The target was the res subunit of a type III restriction enzyme from Bacteroidales.

Target sequence: MTLRNYQETISDSAAESLHTCGMAYLAMEVRTGKTFTALAAAGKYGAKNVLFVTKKNALPSIEADYGTLSPAYALKAVNFESLHKVTGTYDLIIIDEAHSVGVAFPKPSKKAQELKRICQGLSVMYLSGTPSPESYSQMYHQLWVSSHSPWAAFPNFYKWVNAGYVTKQTRVINGFSINDYSKLERTPILS

Starting minibinder: MAEETRKLGQFFKTILHSPEDLREVDEAVEEAEKEFEKIPEKEEMKLLFKYFKKFMDIVKRYASR

Computed backbone of the complex, before any changes:
């Protein structure tokens, strides 16, 4: 099976991002070959043992696409509700429905907590039919599950959201003043 | 946190498929790298969040097309 040109471009970009920063996000509309593109990107990345996490009703389709593509790596496909049972060694985690990972805040959902445990130390590829979550706040836990998260300096959601909360009083320190009131609400997303 | 910002920009570039949007992310990363050299360590978290928001705005604009 040969990928289409846009699938080649996306899979090349994803493989590069996995190499350089340990994470990639594939946002592809339905019927554009999202699964094939993700599986191809895993091969280009050089994965050897891939865990593919998705909805239960998608598992047969994932297995069929894997069989058709027939890549050189091993694949285990599981649904989100079975994460607690997952065993084995992996070098890449593919998380389908990535927008669903960050829906709970300020505390991470059970799903996000299980994913963080499983993704520890591993490269992560996120898949979604849409590029944008409903709010900026959903991006915290979505990326937080990865060891390569840019949120490493933030110990929790509250510290992360408050990083954009600026008051004049806290900004007048040692002779330099940022006199603009720059603050975000407790839900900082203006989508 | 310049490295974290660069990683975040690269992550968001995997969403974007427009040369203009890719360039805008690259320019923002270069700008961020310069700013991180000039600010106190305690302000780096705020600057990272500033650029996260900028990348999100680029993605939302792209998604709206």
């Amino acid at each position: 099976m040969t990928l289409r040109n846009y699938q080649e471009t996306i899979s090349d970009s994803a493989a590069e991002s996995l190499h350089t920063c340990g994470m990639a996000y594939l946002a592809m509309e339905v019927r554009t070959g999202k699964t094939f593109t993700a599986l191809a990107a895993a091969g280009k990345y050089g994965a050897k043992n891939v865990l593919f996490v998705t909805k239960k009703n998608a598992l047969p389709s994932i297995e069929a696409d894997y069989g058709t593509l027939s890549p050189a790596y091993a694949l285990k496909a599981v649904n989100f509700e079975s994460l607690h049972k997952v065993t084995g060694t992996y070098d890449l985690i593919i998380i389908d429905e990535a927008h669903s990972v960050g829906v709970a805040f300020p505390k991470p959902s059970k799903k996000a907590q299980e994913l963080k445990r499983i993704c520890q130390g591993l490269s992560v590829m996120y898949l979604s039919g849409t590029p944008s979550p409903e709010s900026y706040s959903q991006m915290y836990h979505q990326l937080w599950v990865s060891s390569h998260s840019p949120w490493a300096a933030f110990p929790n959601f509250y510290k992360w959201v408050n990083a954009g909360y600026v008051t004049k009083q806290t900004r007048v320190i040692n002779g330099f003043s940022i006199n603009d009131y720059s603050k975000l609400e407790r839900t900082p997303i203006l989508s | 946190m310049a490295e974290e910002t660069r990683k975040l920009g690269q992550f968001f570039k995997t969403i974007l498929h427009s040369p203009e949007d890719l360039r805008e992310v690259d320019e923002a990363v270069e700008e961020a790298e310069k700013e991180f050299e000039k600010i106190p360590e305690k302000e780096e978290m705020k600057l990272l969040f500033k650029y996260f928001k900028k990348f999100m705005d680029i993605v939302k604009r792209y998604a709206s097309r």

Every structure and outcome here was predicted by computation, and none was checked by experiment.

## Candidate 1: positions 49 and 52

We began with two binder mutations, F to I at position 49 and F to Y at position 52, and the candidate ranked worse than its parent, the starting design. Both phenylalanines sat on helix 3: F49 against target W160 and G164, and F52 among target Y136, M139, W151 and W160. A new hydroxyl may have suited that hydrophobic patch poorly, but the variant could not be placed reliably.

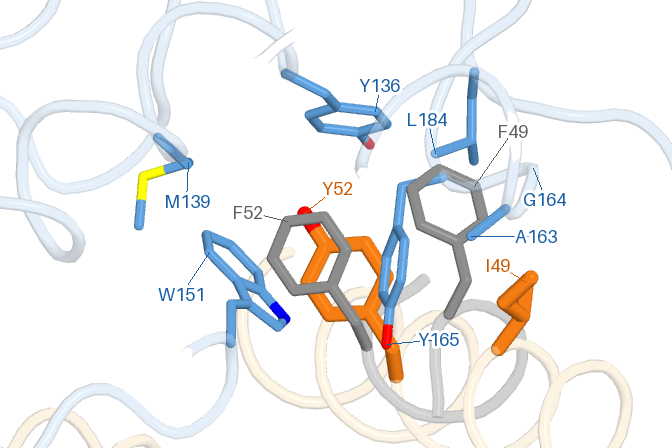
F to Y at 52 and F to I at 49, old side chains gray and new ones orange, with target residues including Y136, M139 and W151 in blue. Here and below, any dashes link polar atoms that lie close in one sampled model; the discussion ignores those that don't recur across predictions.

## Candidate 2: two leucines

With F to L at both positions 49 and 52, predicted affinity fell. No dependable binding arrangement emerged. Leucine kept the hydrophobic character, so the loss hinted that ring size or shape mattered around target W160.

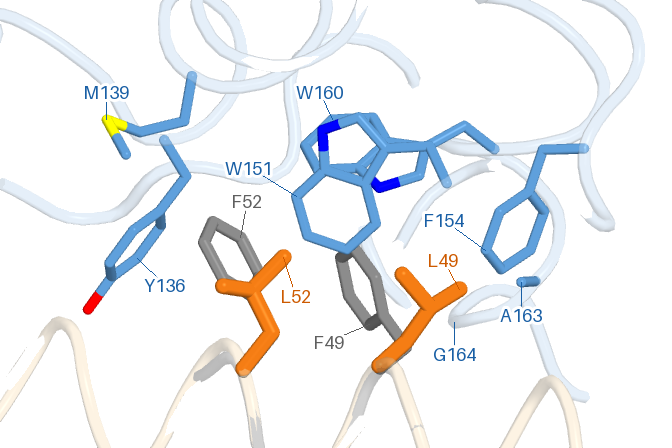
F to L at 49 and 52, overlaid on the parent's pose near target W151, F154 and W160.

## Candidate 3: positions 46 and 52

K to Y at position 46, paired with F to L at position 52, also ranked worse. Binder K46 had only grazed target A163 and V166, which made the well-packed F52 the likelier loss, though the new contacts were uncertain.

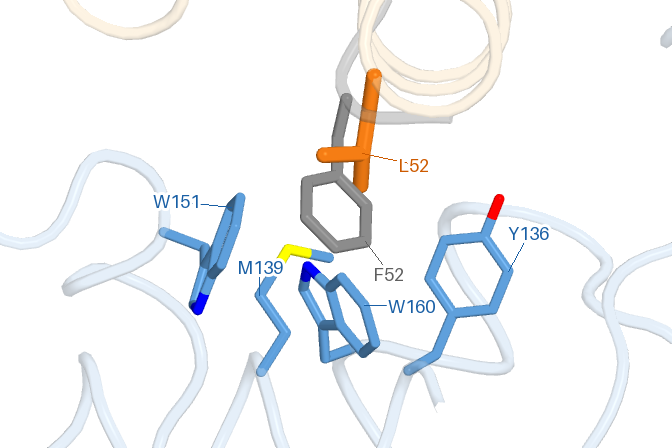
F to L at 52 among target Y136, M139, W151 and W160.

## Candidate 4: positions 12 and 60

Next came F to Y at position 12 and K to I at position 60, and the modelled interface deteriorated. In the parent, F12 on helix 1 lay against target M139, and K60 against target Y136. Adding a polar group beside methionine may have been costly, but no trustworthy pose was available to show it.

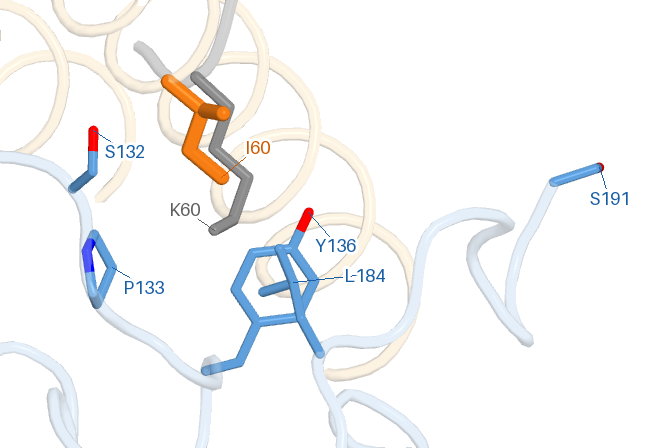
K to I at 60 near target S132, P133 and Y136.

## Candidate 5: positions 10 and 49

Predicted affinity dropped with Q to M at position 10 and F to E at position 49. Binder Q10 had rested on target S17 and C21. The variant's placement was unresolved, but trading a ring for a charge beside target W160 was one plausible penalty.

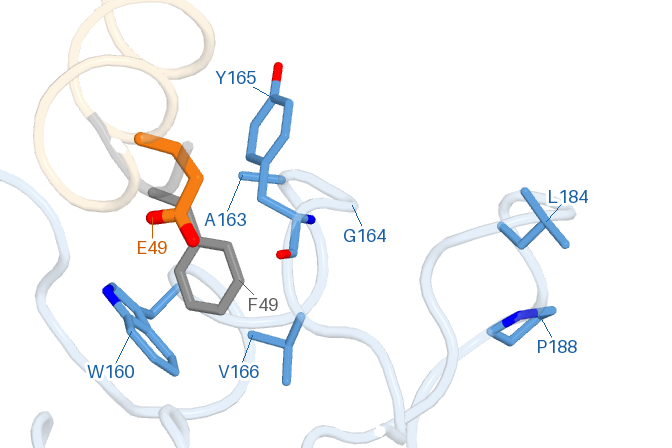
F to E at 49 near target W160, G164 and Y165.

## Candidate 6: positions 10, 49 and 53

This candidate combined Q to I at position 10, F to Q at position 49 and K to F at position 53, and it ranked worse. The old side chains had met target S17 and C21, W160 and G164, and Y136, respectively. Without a credible model of the new contacts, the cause stayed open.

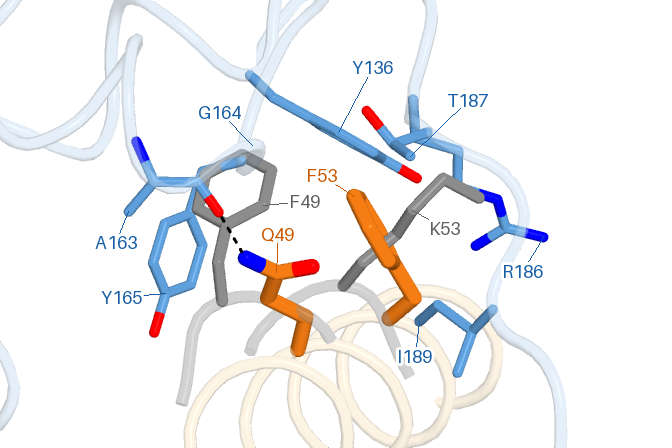
F to Q at 49 and K to F at 53, with target Y136, G164 and Y165.

## Candidate 7: two glutamates

D to E at position 57 and K to E at position 60 left predicted affinity about level. Binder D57 had hydrogen-bonded to target Y136 while K60 leaned on it, and both glutamates merely brushed it. Binder L48 also lost target F154. Those contacts therefore seemed dispensable here, but with no gain, the starting design remained the parent.

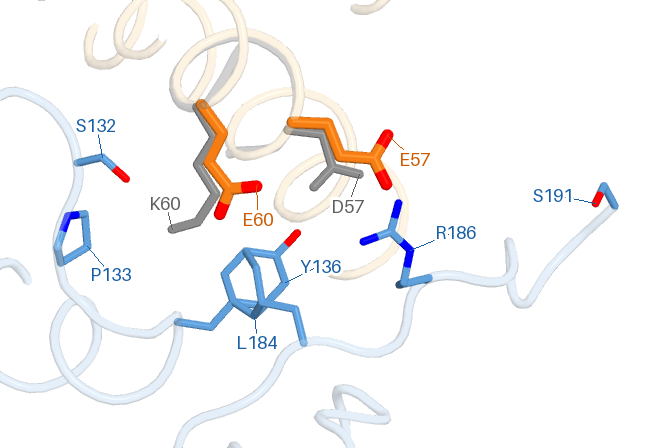
D to E at 57 and K to E at 60, with target P133, Y136 and R186.

## Candidate 8: positions 17 and 52

After H to M at position 17 and F to D at position 52, the modelled interface deteriorated sharply. Binder H17, in a loop, had touched target I10. No clear pose was found, but pushing a carboxylate into the hydrophobic site around target M139 and W151 would be expected to carry a heavy cost in shedding water.

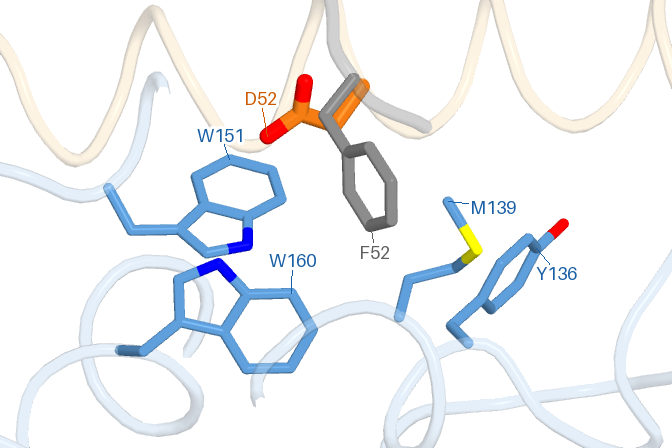
F to D at 52, superimposed on the parent's pose among target Y136, M139, W151 and W160.

## Candidate 9: positions 14, 46 and 52

T to E at position 14, K to D at position 46 and F to L at position 52 together ranked far worse. Binder T14 had sat against target A24 and hydrogen-bonded to the backbone of target Y25. The longer, charged glutamate may have spoiled that fit while helix 3 lost a ring, although the model was too uncertain to tell.

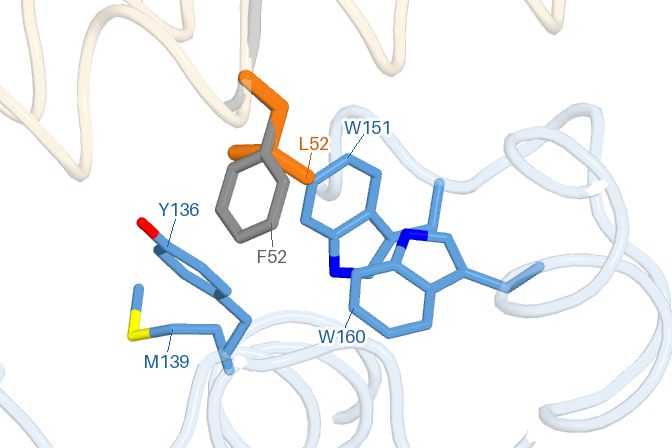
F to L at 52, laid onto the parent's pose with target Y136, M139, W151 and W160.

## Candidate 10: positions 11 and 52

Changing F to W at position 11 and F to V at position 52 lowered predicted affinity. Binder F11 had nestled among target M23, A24, Y25, Y126 and L143. Tryptophan may have been too large there, or valine too small at 52; neither could be located with confidence.

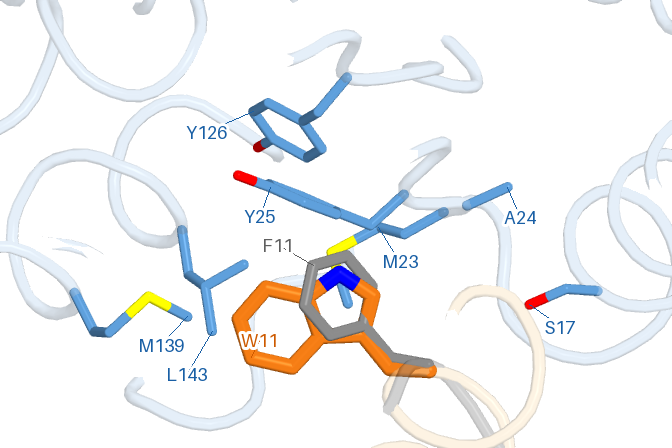
F to W at 11, overlaid on the parent's pose among target M23, Y25, Y126 and L143.

## Candidate 11: positions 10, 60 and 61

With Q to I at position 10, K to I at position 60 and R to D at position 61, the modelled interface improved, and this became the parent. Binder I10 kept target S17 and exchanged C21 for T20, whose methyl group could suit a branched hydrophobic neighbour. Binder I60 left target Y136 and only skimmed P133, while position 61 made no lasting contact before or after.

Elsewhere, binder F49 gained target W151, L8 lost it, and L48 lost target F154. These mixed changes did not clearly explain the gain or single out a mutation.

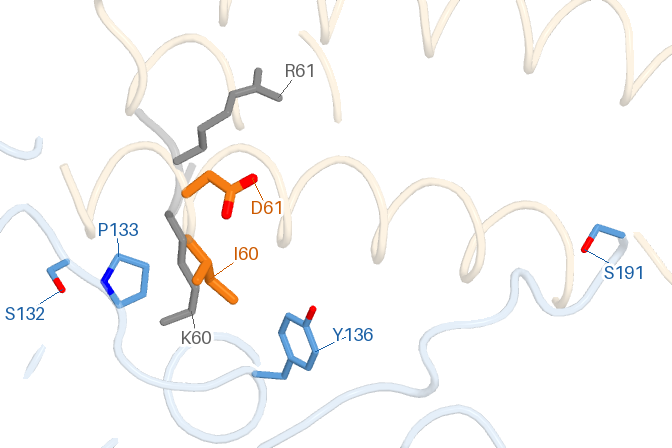
K to I at 60 and R to D at 61, with target S132, P133 and Y136.

## Candidate 12: positions 42 and 53

On the new parent, K to S at position 42 and K to F at position 53 sent predicted affinity down steeply. Binder K42 had no stable partner on the target, while K53 in this parent hydrogen-bonded to the backbone of target E185. A phenylalanine side chain could not make that bond, but with no reliable pose, either mutation could have been responsible.

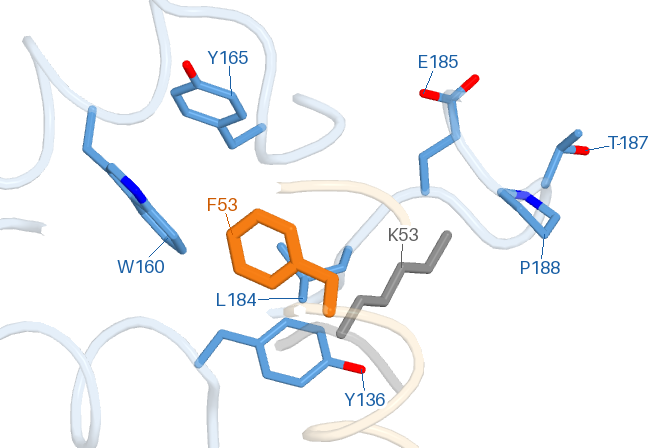
K to F at 53, superimposed on the parent's pose near target Y136, W160 and E185.

## Candidate 13: positions 47 and 56

The pairing of L to V at position 47 with M to R at position 56 ranked far worse. Binder L47 had made no consistent target contact, whereas M56 had pressed against target Y136 and M139. Arginine's charge probably suited that surface poorly, though its placement was uncertain.

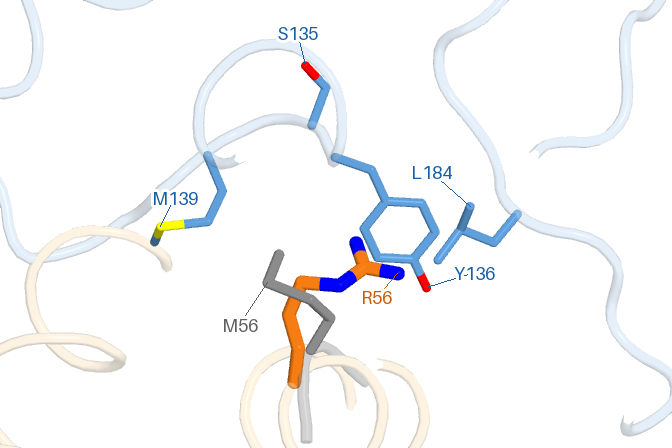
M to R at 56, laid onto the parent's pose beside target S135, Y136 and M139.

## Candidate 14: positions 49 and 53

Then came F to Q at position 49 and K to F at position 53. Predicted affinity rose greatly, and both were carried forward. Binder F49 had contacted target W151, F154, W160 and Y165; Q49 instead hydrogen-bonded to the backbone of W160 and lay against W160 and V161. Position 53 gave up its bond to target E185 and set its new ring against target Y136 and F157. Binder L8 regained target W151, and M45 picked up target W160 and G164.

In effect, aromatic packing moved one turn along the helix, and an amide supplied a backbone bond. Yet candidate 6 had carried both mutations and ranked worse than the start. It lacked only I60 and D61, so the benefit apparently depended on one or both of those residues.

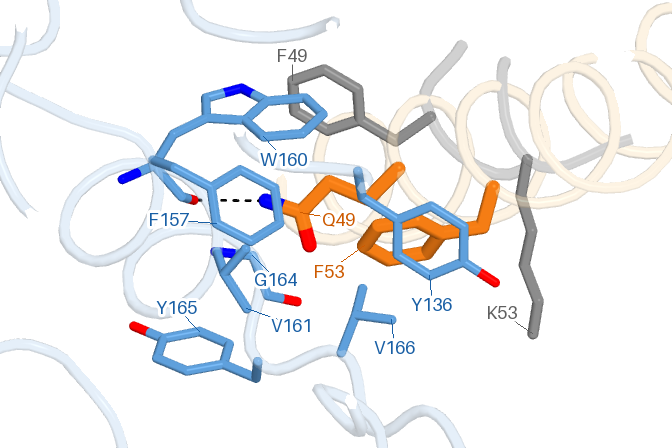
F to Q at 49 and K to F at 53, with target Y136, F157, W160 and V161.

## Candidate 15: positions 38 and 42

The modelled interface deteriorated badly with K to E at position 38, on helix 2, and K to S at position 42, on helix 3. Neither lysine had steadily touched the target, and the variant found no convincing pose, so contacts offered no explanation. Serine at 42, shared with candidate 12, might have weakened the helix, but it was never tested alone.

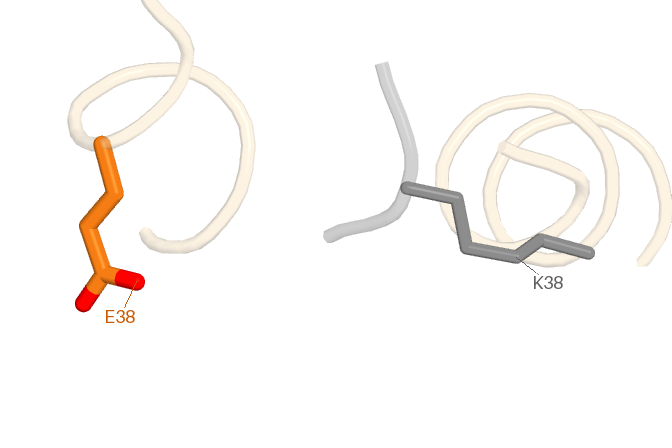
K to E at 38, overlaid on the parent's pose, with no target residue near enough to draw.

## Candidate 16: positions 4, 10 and 49

E to Q at position 4, I to E at position 10 and Q to N at position 49 brought a large fall in predicted affinity. Binder E4 had scarcely reached target P150. The new geometry was in doubt, but glutamate may have disrupted packing on target S17 and T20, or the shorter asparagine may have missed the backbone of target W160.

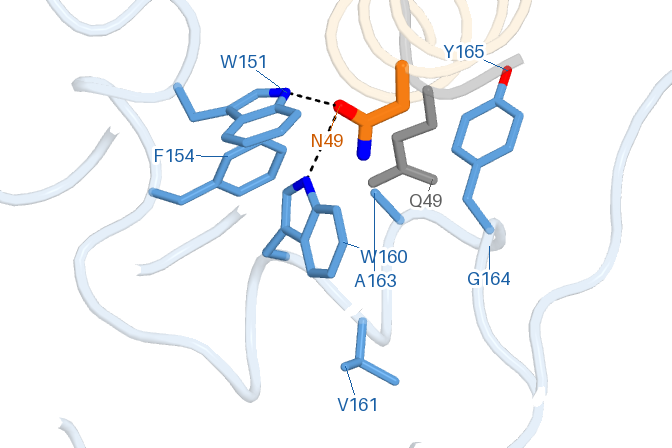
Q to N at 49 near target W160, V161 and G164.

## Candidate 17: positions 7, 8 and 56

With K to I at position 7, L to V at position 8 and M to Y at position 56, the candidate ranked far worse. Binder K7 had lain against target C21, L8 against P150 and W151, and M56 against Y136 and M139. Adjacent beta-branched residues could have strained helix 1, or tyrosine could have crowded the methionine's site. No firm pose distinguished these ideas.

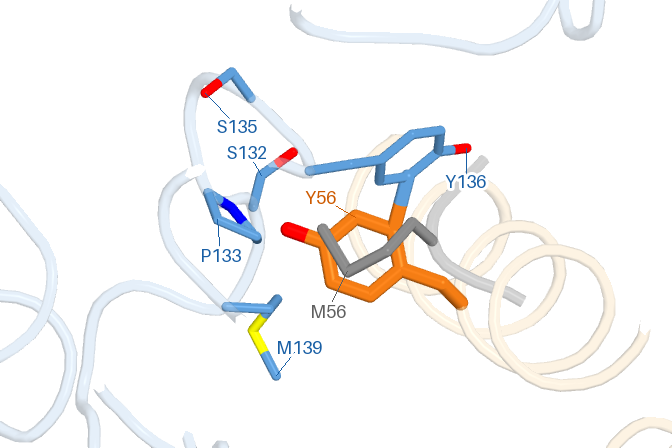
M to Y at 56 near target P133, Y136 and M139.

## What the predictions favored

The best design was candidate 14, which ranked far better than the start and had a confidently modelled interface. Its new residues were I10, Q49, F53, I60 and D61.

Final sequence: MAEETRKLGIFFKTILHSPEDLREVDEAVEEAEKEFEKIPEKEEMKLLQKYFFKFMDIVIDYASR

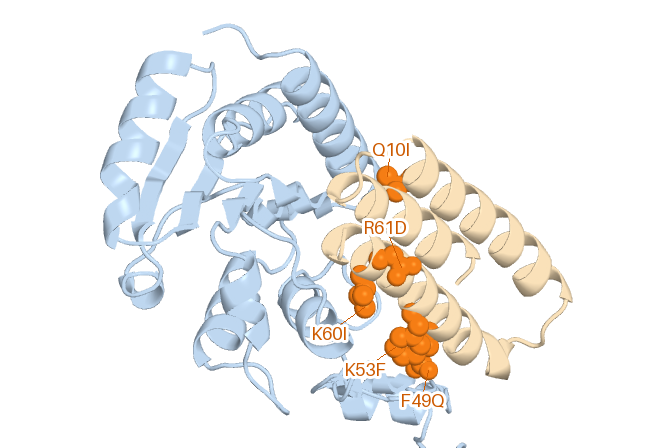
The final complex, with the target pale blue, the binder pale orange and side chains that differ from the start as orange spheres.

On binder helix 1, the predictions favored a hydrophobic face: F11 in the pocket around target Y25, Y126 and L143, supported by L8, I10 and F12, with the small, polar T14 bonding to the backbone of target Y25. On helix 3, they favored phenylalanine at 52 against target M139, Y140, W151 and W160, and flexible methionine at 56. Glutamine at 49, reaching the target's W160 backbone, and phenylalanine at 53, against target Y136 and F157, were favored as a pair when I60 and D61 were also present.

The predictions disfavored every candidate that replaced binder F52 or M56, put a negative charge at 10, 14 or 49, or put serine at 42. Those mutations always came with others, so each was a warning rather than a proven cause.